# Minibinder design against a DUF2493 domain-containing protein from an Oscillospiraceae bacterium

Target sequence: MKIAVVGSRTITNVDLAPYLTDCDEIISGGARGVDACAAAYAKEHGIQLTEILPKYERYGRAAPILRNKEIVDAADQILIFWDDKSRGTASVIEYAKKSKKEYQLILLSNH

Starting binder sequence: SEEERLWREARRRIRRIVEMMRERERLGGPSIQVVVVQRGGSNRELVRQLRRKEREVRRRLREVRRAAAAQ

Modelled complex:
Amino acid sequence: MKIAVVGSRTITNVDLAPYLTDCDEIISGGARGVDACAAAYAKEHGIQLTEILPKYERYGRAAPILRNKEIVDAADQILIFWDDKSRGTASVIEYAKKSKKEYQLILLSNH
Amino acid sequence: SEEERLWREARRRIRRIVEMMRERERLGGPSIQVVVVQRGGSNRELVRQLRRKEREVRRRLREVRRAAAAQ
């Protein structure tokens, strides 16, 4: 199962293990925060990691939003960590809903 | 549209849930994670799940408040 791990750049200490028990590949955005936690988890557990980076040279300021759509499209399920503030994370939730993807939304009170 | 209205309602409930989780922690309660599993794109189902989670978190907040008051 390919699982995308998404969350804000300001959330740095998430426990991914409960959510990745049936995971053959992690897909992430290569950014700070939750993305970095996903990369560390993949390395620690020998899970294949695919990082989809924003293409700033082609898309400018829209690059992170377009990259996030690619992440949702590539994954079987989306794991989303959100503290109600990140607009980038909110847009992932909106696109996952439009794309009819299964997602888990984990609400966090601290970072 | 109704989907937009329901999304705004979902956002309001998420904010309240996170605020209650923060209050629980300020009162010495253990950190919790609130998990919503969504299949498909229906904001009506999302709101139903968030209503249930909000009730659960509110109950847990009351429990921590009572425990804090008893000390």
């Amino acid at each position: 199962m390919k699982i995308a791990v998404v969350g804000s750049r300001t959330i740095t200490n998430v426990d991914l293990a409960p959510y990745l028990t049936d995971c053959d590949e992690i897909i992430s955005g290569g950014a700070r925060g939750v993305d970095a936690c996903a990369a560390a988890y993949a390395k620690e557990h020998g899970i294949q990691l695919t990082e989809i980076l924003p293409k700033y040279e082609r898309y400018g300021r829209a690059a992170p939003i377009l990259r996030n759509k690619e992440i949702v499209d590539a994954a079987d399920q989306i794991l989303i960590f959100w503290d109600d503030k990140s607009r980038g994370t909110a847009s992932v939730i909106e696109y996952a809903k439009k794309s009819k993807k299964e997602y888990q939304l984990i609400l966090l009170s601290n970072h | 549209s109704e989907e937009e209205r329901l999304w705004r309602e979902a956002r309001r409930r998420i904010r309240r849930i996170v605020e209650m989780m923060r209050e629980r922690e300020r009162l010495g309660g253990p950190s919790i994670q609130v998990v919503v599993v969504q299949r498909g794109g229906s904001n009506r189902e999302l709101v139903r799940q968030l209503r249930r989670k909000e009730r659960e978190v509110r109950r847990r907040l009351r429990e921590v408040r009572r425990a804090a008051a008893a000390q």

All structures and effects on binding described here are computed predictions, not measurements.

## 1. Q38N

Q38N is predicted to be tolerated, with no real gain or loss. Gln38, in the binder's strand, makes a backbone hydrogen bond with target Tyr103 and packs against it. The shorter Asn does both, so the extra methylene seems dispensable. The starting sequence remains the working design.

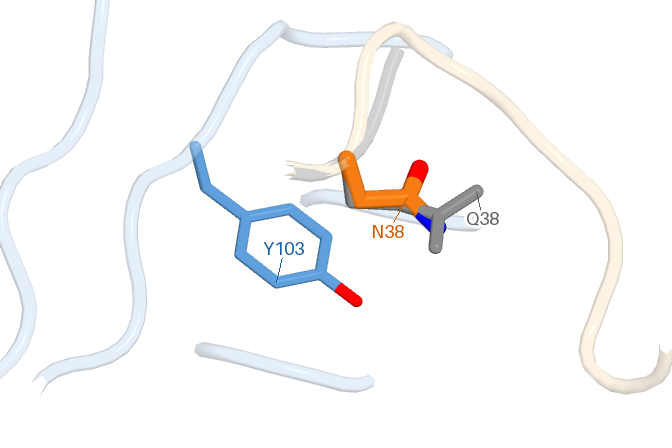
Q38N beside target Tyr103, with the old side chain gray, the new one orange and target residues blue. The close-ups each come from a single predicted structure, whose polar contacts are dashed; the description keeps to bonds found in a majority of the models.

## 2. R39K

With R39K, the modelled interface is essentially unchanged. Arg39, in the loop after the binder's strand, lies against target Glu102 and forms a salt bridge with it. Lys keeps the packing but not the bridge, which suggests that this charge pair contributes little. The change is not kept.

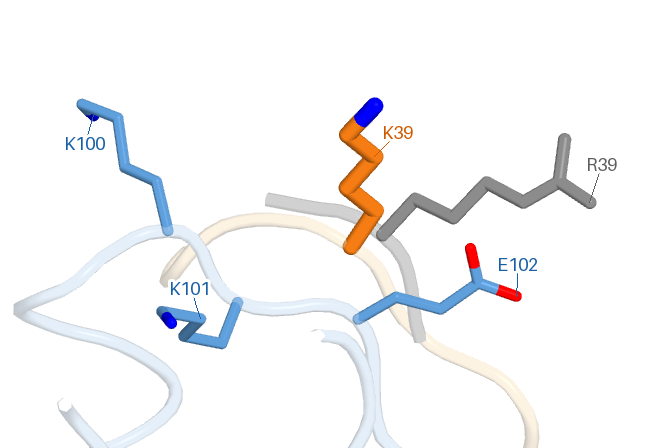
R39K with target Lys100, Lys101 and Glu102.

## 3. R15Q/R22E/Q38N

R15Q/R22E/Q38N leaves the modelled interaction about as strong as before. In the binder's first helix, Glu22 replaces a like-charge approach to target Lys85 with a salt bridge, but gives up the hydrogen bond from Arg22 to the backbone of target Ser109. These effects may cancel. Gln15 only grazes target Asp84, as Arg15 does, and Asn38 preserves the contacts with target Tyr103. The working design stays the same.

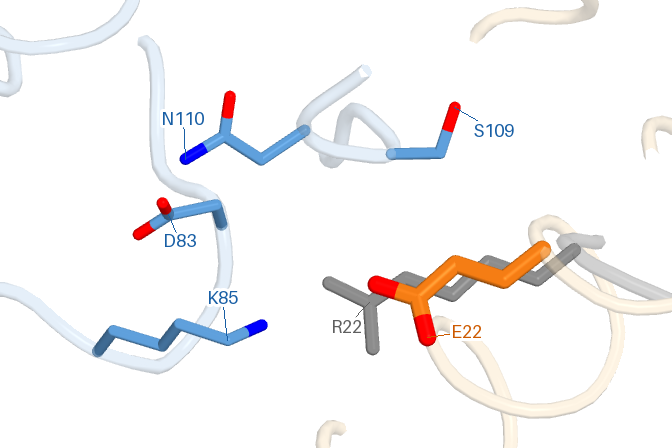
R22E with target Asp83, Lys85, Ser109 and Asn110.

## 4. M21Q

M21Q is predicted to destabilize the complex. Met21, in the binder's first helix, packs against target Leu108 and Ser109. Gln still meets Ser109 and hydrogen-bonds to the backbone of target Leu107, but loses Leu108. A polar amide is probably a poor substitute for a greasy side chain here, even with a hydrogen-bond partner. Met21 stays.

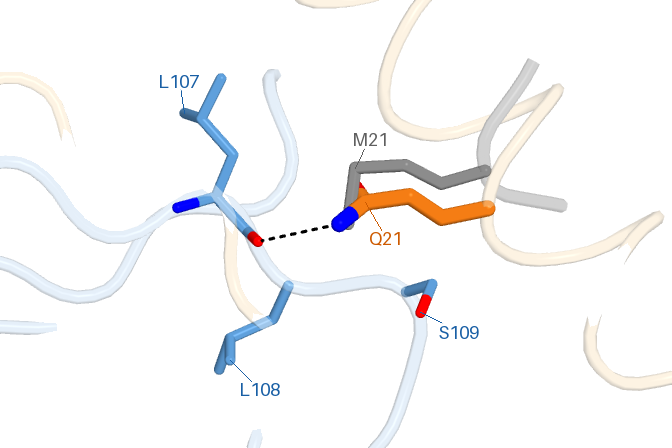
M21Q with target Leu107, Leu108 and Ser109.

## 5. E25Q

The model finds E25Q neutral. Glu25, late in the binder's first helix, hydrogen-bonds to target Ser109, and Gln does the same, so that bond appears not to need a charge. Binder Arg22 loses its bond to the Ser109 backbone without evident cost. The working design keeps Glu25.

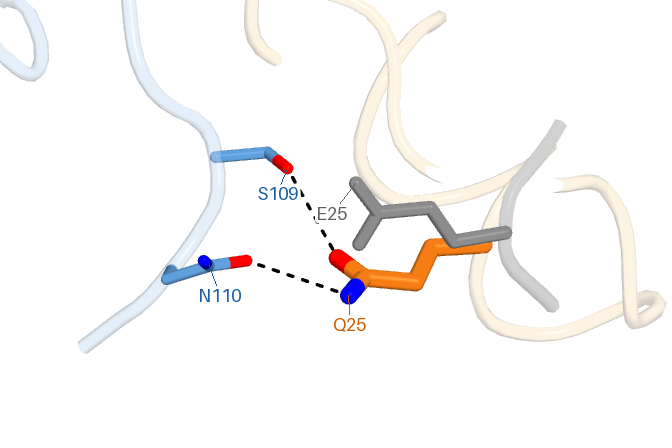
E25Q with target Ser109 and Asn110.

## 6. I32L

I32L is predicted to be advantageous. Ile32, in the loop leading into the binder's strand, has no consistent contact with the target, and Leu only brushes target Leu107. Farther away, binder Arg11 gains a salt bridge with target Asp84. The local contact explains little, so the benefit may come indirectly from how the loop positions the helix and strand. This variant becomes the working design.

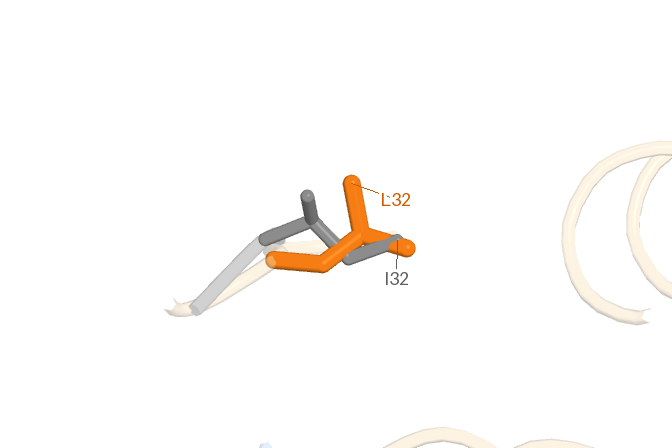
I32L, with no target residue near enough to be drawn.

## 7. Q38N/N43D

The modelled interface improves with Q38N/N43D. In the binder's second helix, Asp43 turns the hydrogen bond between Asn43 and target Lys97 into a salt bridge, while Asn38 keeps the contacts with target Tyr103. Since Q38N alone is neutral in the starting design, the new charge pair is the likelier cause.

Elsewhere, binder Trp7 gains packing against target Lys97, and binder Val18 against target Asp83 and Asp84. The Arg11 salt bridge disappears, as does the packing of binder Ile17 and Gln33 on target Leu107 and Leu108, respectively. Both changes are carried forward.

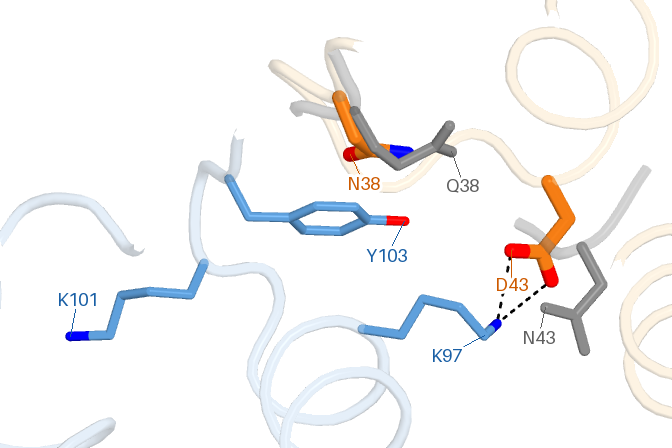
Q38N/N43D with target Lys97, Lys101 and Tyr103.

## 8. M21Q

On the updated working design, M21Q is predicted to be severely damaging. Gln again trades packing against target Leu108 for a hydrogen bond to the backbone of target Leu107. Binder Val18 also loses its packing on target Asp84, and binder Arg22 its bond to the backbone of target Asp83. New packing by binder Ile17, Gln33 and Val35 does not compensate, suggesting that Met21 helps seat the helix. The change is dropped.

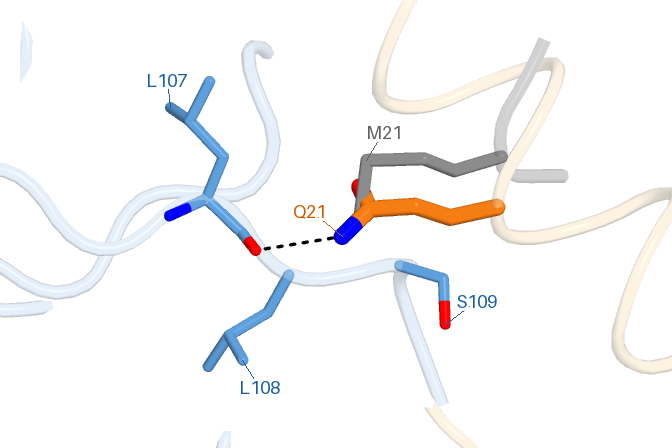
M21Q with target Leu107, Leu108 and Ser109.

## 9. V34A

V34A makes the design less likely to bind, by the model. Val34, in the binder's strand, pairs with the backbone of target Leu107 and packs against that residue. Ala retains both contacts, so they do not explain the decline. Ala may simply bury less surface, and it favors strand structure less than the β-branched Val. Val34 is retained.

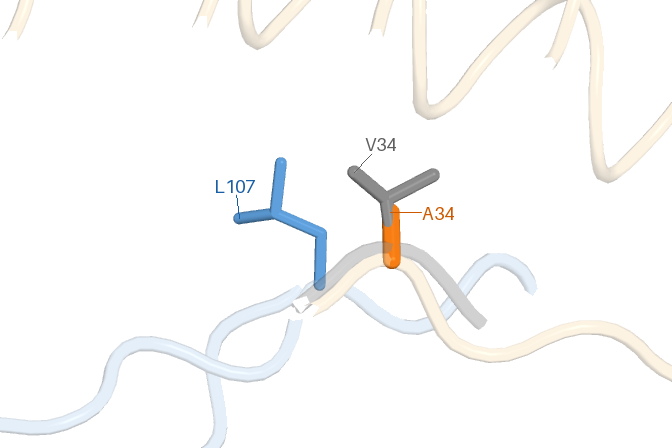
V34A with target Leu107.

## 10. N38R

N38R is predicted to be tolerated but brings no advantage. Arg keeps the backbone hydrogen bond and the packing with target Tyr103. Gln, Asn and Arg all fit this strand position, probably because backbone pairing matters more than side-chain length or charge. The working design continues with Asn38.

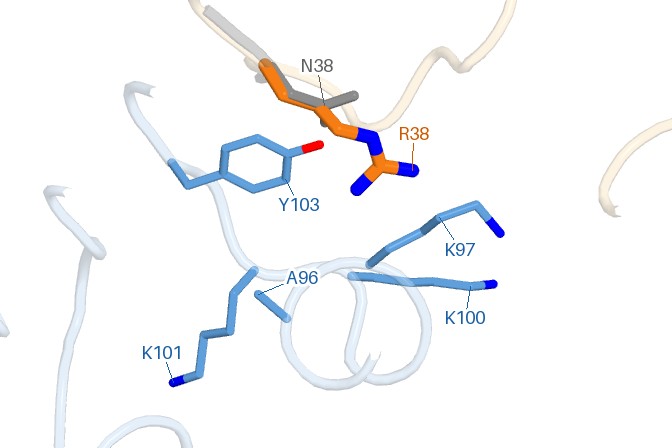
N38R with target Ala96, Lys97, Lys100, Lys101 and Tyr103.

## 11. R15V

The modelled interaction gets weaker with R15V. In the working design, Arg15 of the binder's first helix forms a salt bridge with target Asp84, which the short, nonpolar Val hardly reaches. Binder Val35 also loses its packing on target Ile106. The missing bridge and Val's low helix propensity may both contribute. Gln15 is tolerated within variant 3, but there it replaces an Arg that makes no bridge. Arg15 stays.

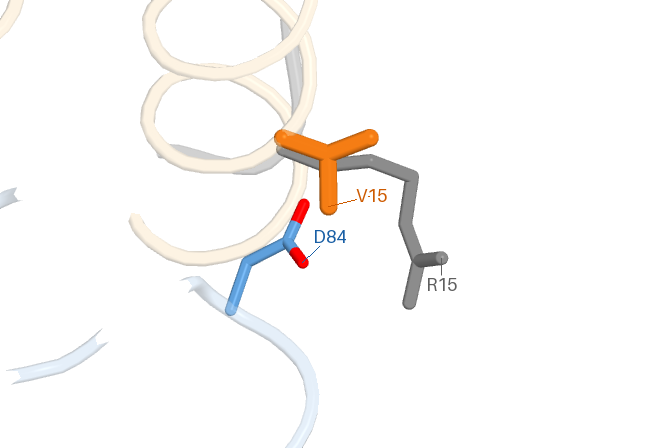
R15V with target Asp84.

## 12. E3L

With E3L, the modelled interface deteriorates. Glu3, near the start of the binder's first helix, makes only glancing contact with target Lys97, and Leu makes no lasting contact at all. So small a difference is a thin explanation. Glu may offer longer-range attraction to the lysine, or stabilize the helix's amino-terminal end. The change is not adopted.

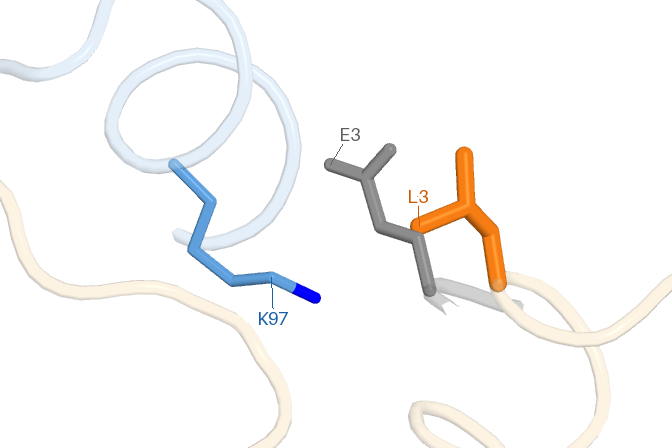
E3L with target Lys97.

## 13. R22Y/Q33W/L46A

R22Y/Q33W/L46A is predicted to destabilize the complex greatly, and the model can no longer place the binder reliably. In the working design, binder Arg22 hydrogen-bonds to the backbones of target Asp83 and Ser109, Gln33 in the binder's loop packs on target Ile106, and Leu46 in its second helix lightly touches target Lys97 and Tyr103. The bulky aromatics might crowd the interface, or Ala might loosen the binder's fold, but no single change can be blamed. None is kept.

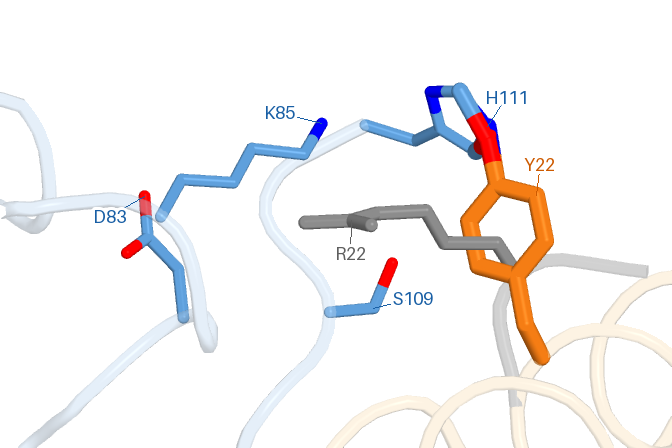
R22Y with target Asp83, Lys85, Ser109 and Thr-free neighbor His111.

## 14. M21Q/V37T

M21Q/V37T is predicted to be damaging. Gln21 once more bonds to the backbone of target Leu107 and gives up target Leu108. In the binder's strand, Thr37 packs on target Gln104 just as the similarly shaped Val does. M21Q alone does greater predicted harm to the same working design, so it probably causes the loss, and Thr37 may soften it. The working design is unchanged.

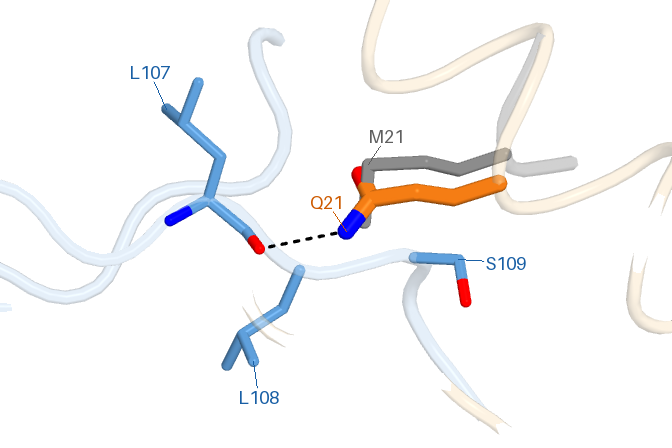
M21Q with target Leu107, Leu108 and Ser109.

## 15. R24I/V35P/V37T

R24I/V35P/V37T is predicted to stabilize the complex. Position 24, in the binder's first helix, has no regular target contact as either Arg or Ile. In the strand, Pro35 exchanges Val's packing on target Ile106 for light contact with target Tyr19, Gln104, Leu105 and Ile106. Thr37 only skims target Tyr103 and Gln104. Proline has no backbone NH, but may fit because its neighbors, Val34 and Val36, do the pairing with the target.

Binder Ile17 and Met21 now pack on target Leu107, and binder Arg11 regains its salt bridge to target Asp84, while binder Val18 and Val34 lose packing on Asp84 and Leu107, respectively. The helix may be better seated, though no one change can take the credit. All three enter the working design.

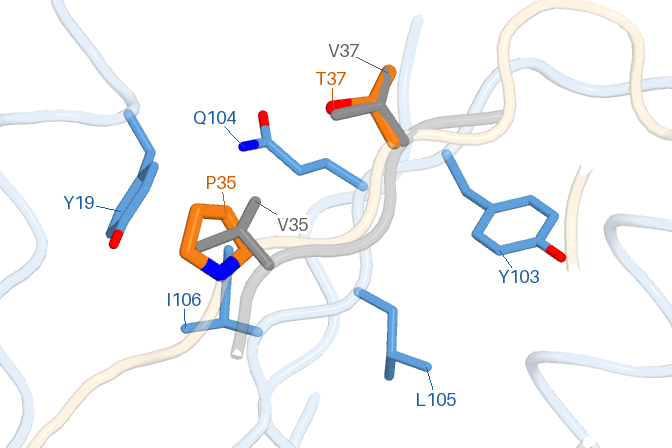
V35P/V37T with target Tyr19, Tyr103, Gln104, Leu105 and Ile106.

## 16. L46I

The modelled interaction gets stronger with L46I. Position 46, in the binder's second helix, makes only marginal contact with target Tyr103 as either Leu or Ile, so local contacts do not account for the gain. Binder Val18 recovers its packing on target Asp84, perhaps through a small shift within the binder. The change is kept.

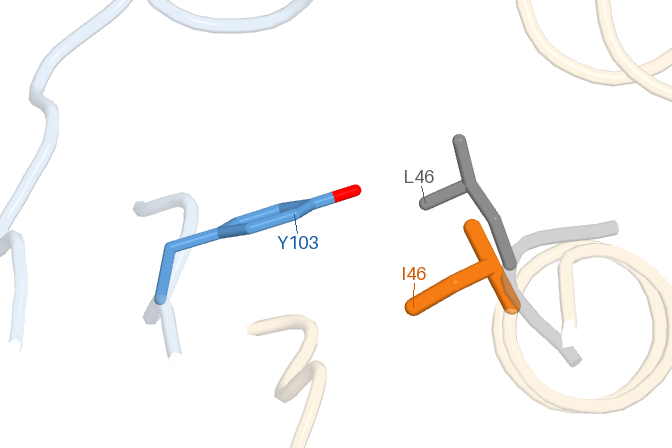
L46I with target Tyr103.

## The final design

Variant 16 is the best overall, carrying R24I/I32L/V35P/V37T/Q38N/N43D/L46I. Its predicted interface is confident and far better than that of the starting design.

Final sequence: SEEERLWREARRRIRRIVEMMREIERLGGPSLQVPVTNRGGSDREIVRQLRRKEREVRRRLREVRRAAAAQ

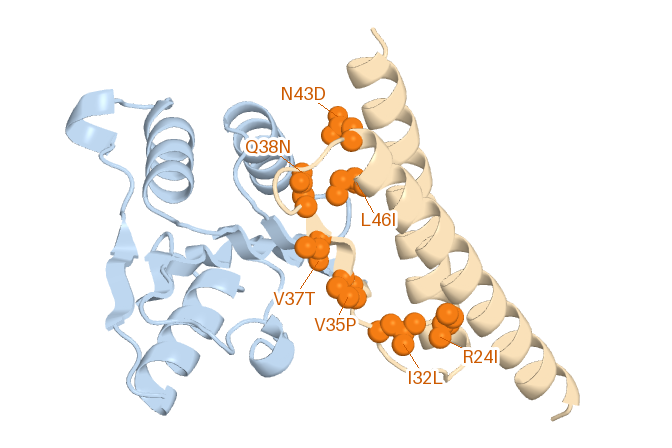
The final complex, with the target pale blue, the binder pale orange and side chains that differ from the start as orange spheres.

## What this target wants from a binder

The predictions favor a strand that pairs with the target's own, through backbone hydrogen bonds from binder Val34, Val36 and Asn38 to target Leu107, Leu105 and Tyr103. Position 34 prefers Val to Ala, whereas position 38 accepts varied polar side chains. In the final model, binder Thr37 adds a hydrogen bond to target Gln104, and binder Gln33 bonds to target Asp15 and Tyr19.

Alongside the strand, they favor a helix with a hydrophobic face. Binder Trp7 covers target Ile93 and Lys97, while binder Ile14, Ile17 and Met21 gather around target Trp82, Leu107 and Leu108. Of these binder positions only 21 is varied, and it consistently prefers Met to Gln.

The favored charges are Arg at binder positions 11 and 15 facing target Asp84, and Asp at 43 facing target Lys97. Not every charge pair pays: those with target Glu102 and Lys85 show no clear benefit. Positions with little target contact also matter, with Glu3, Leu32 and Ile46 each preferred in the binder.

The predictions argue against Gln at 21, Ala at 34, Val at 15, Leu at 3, and the combination of aromatics at 22 and 33 with Ala at 46.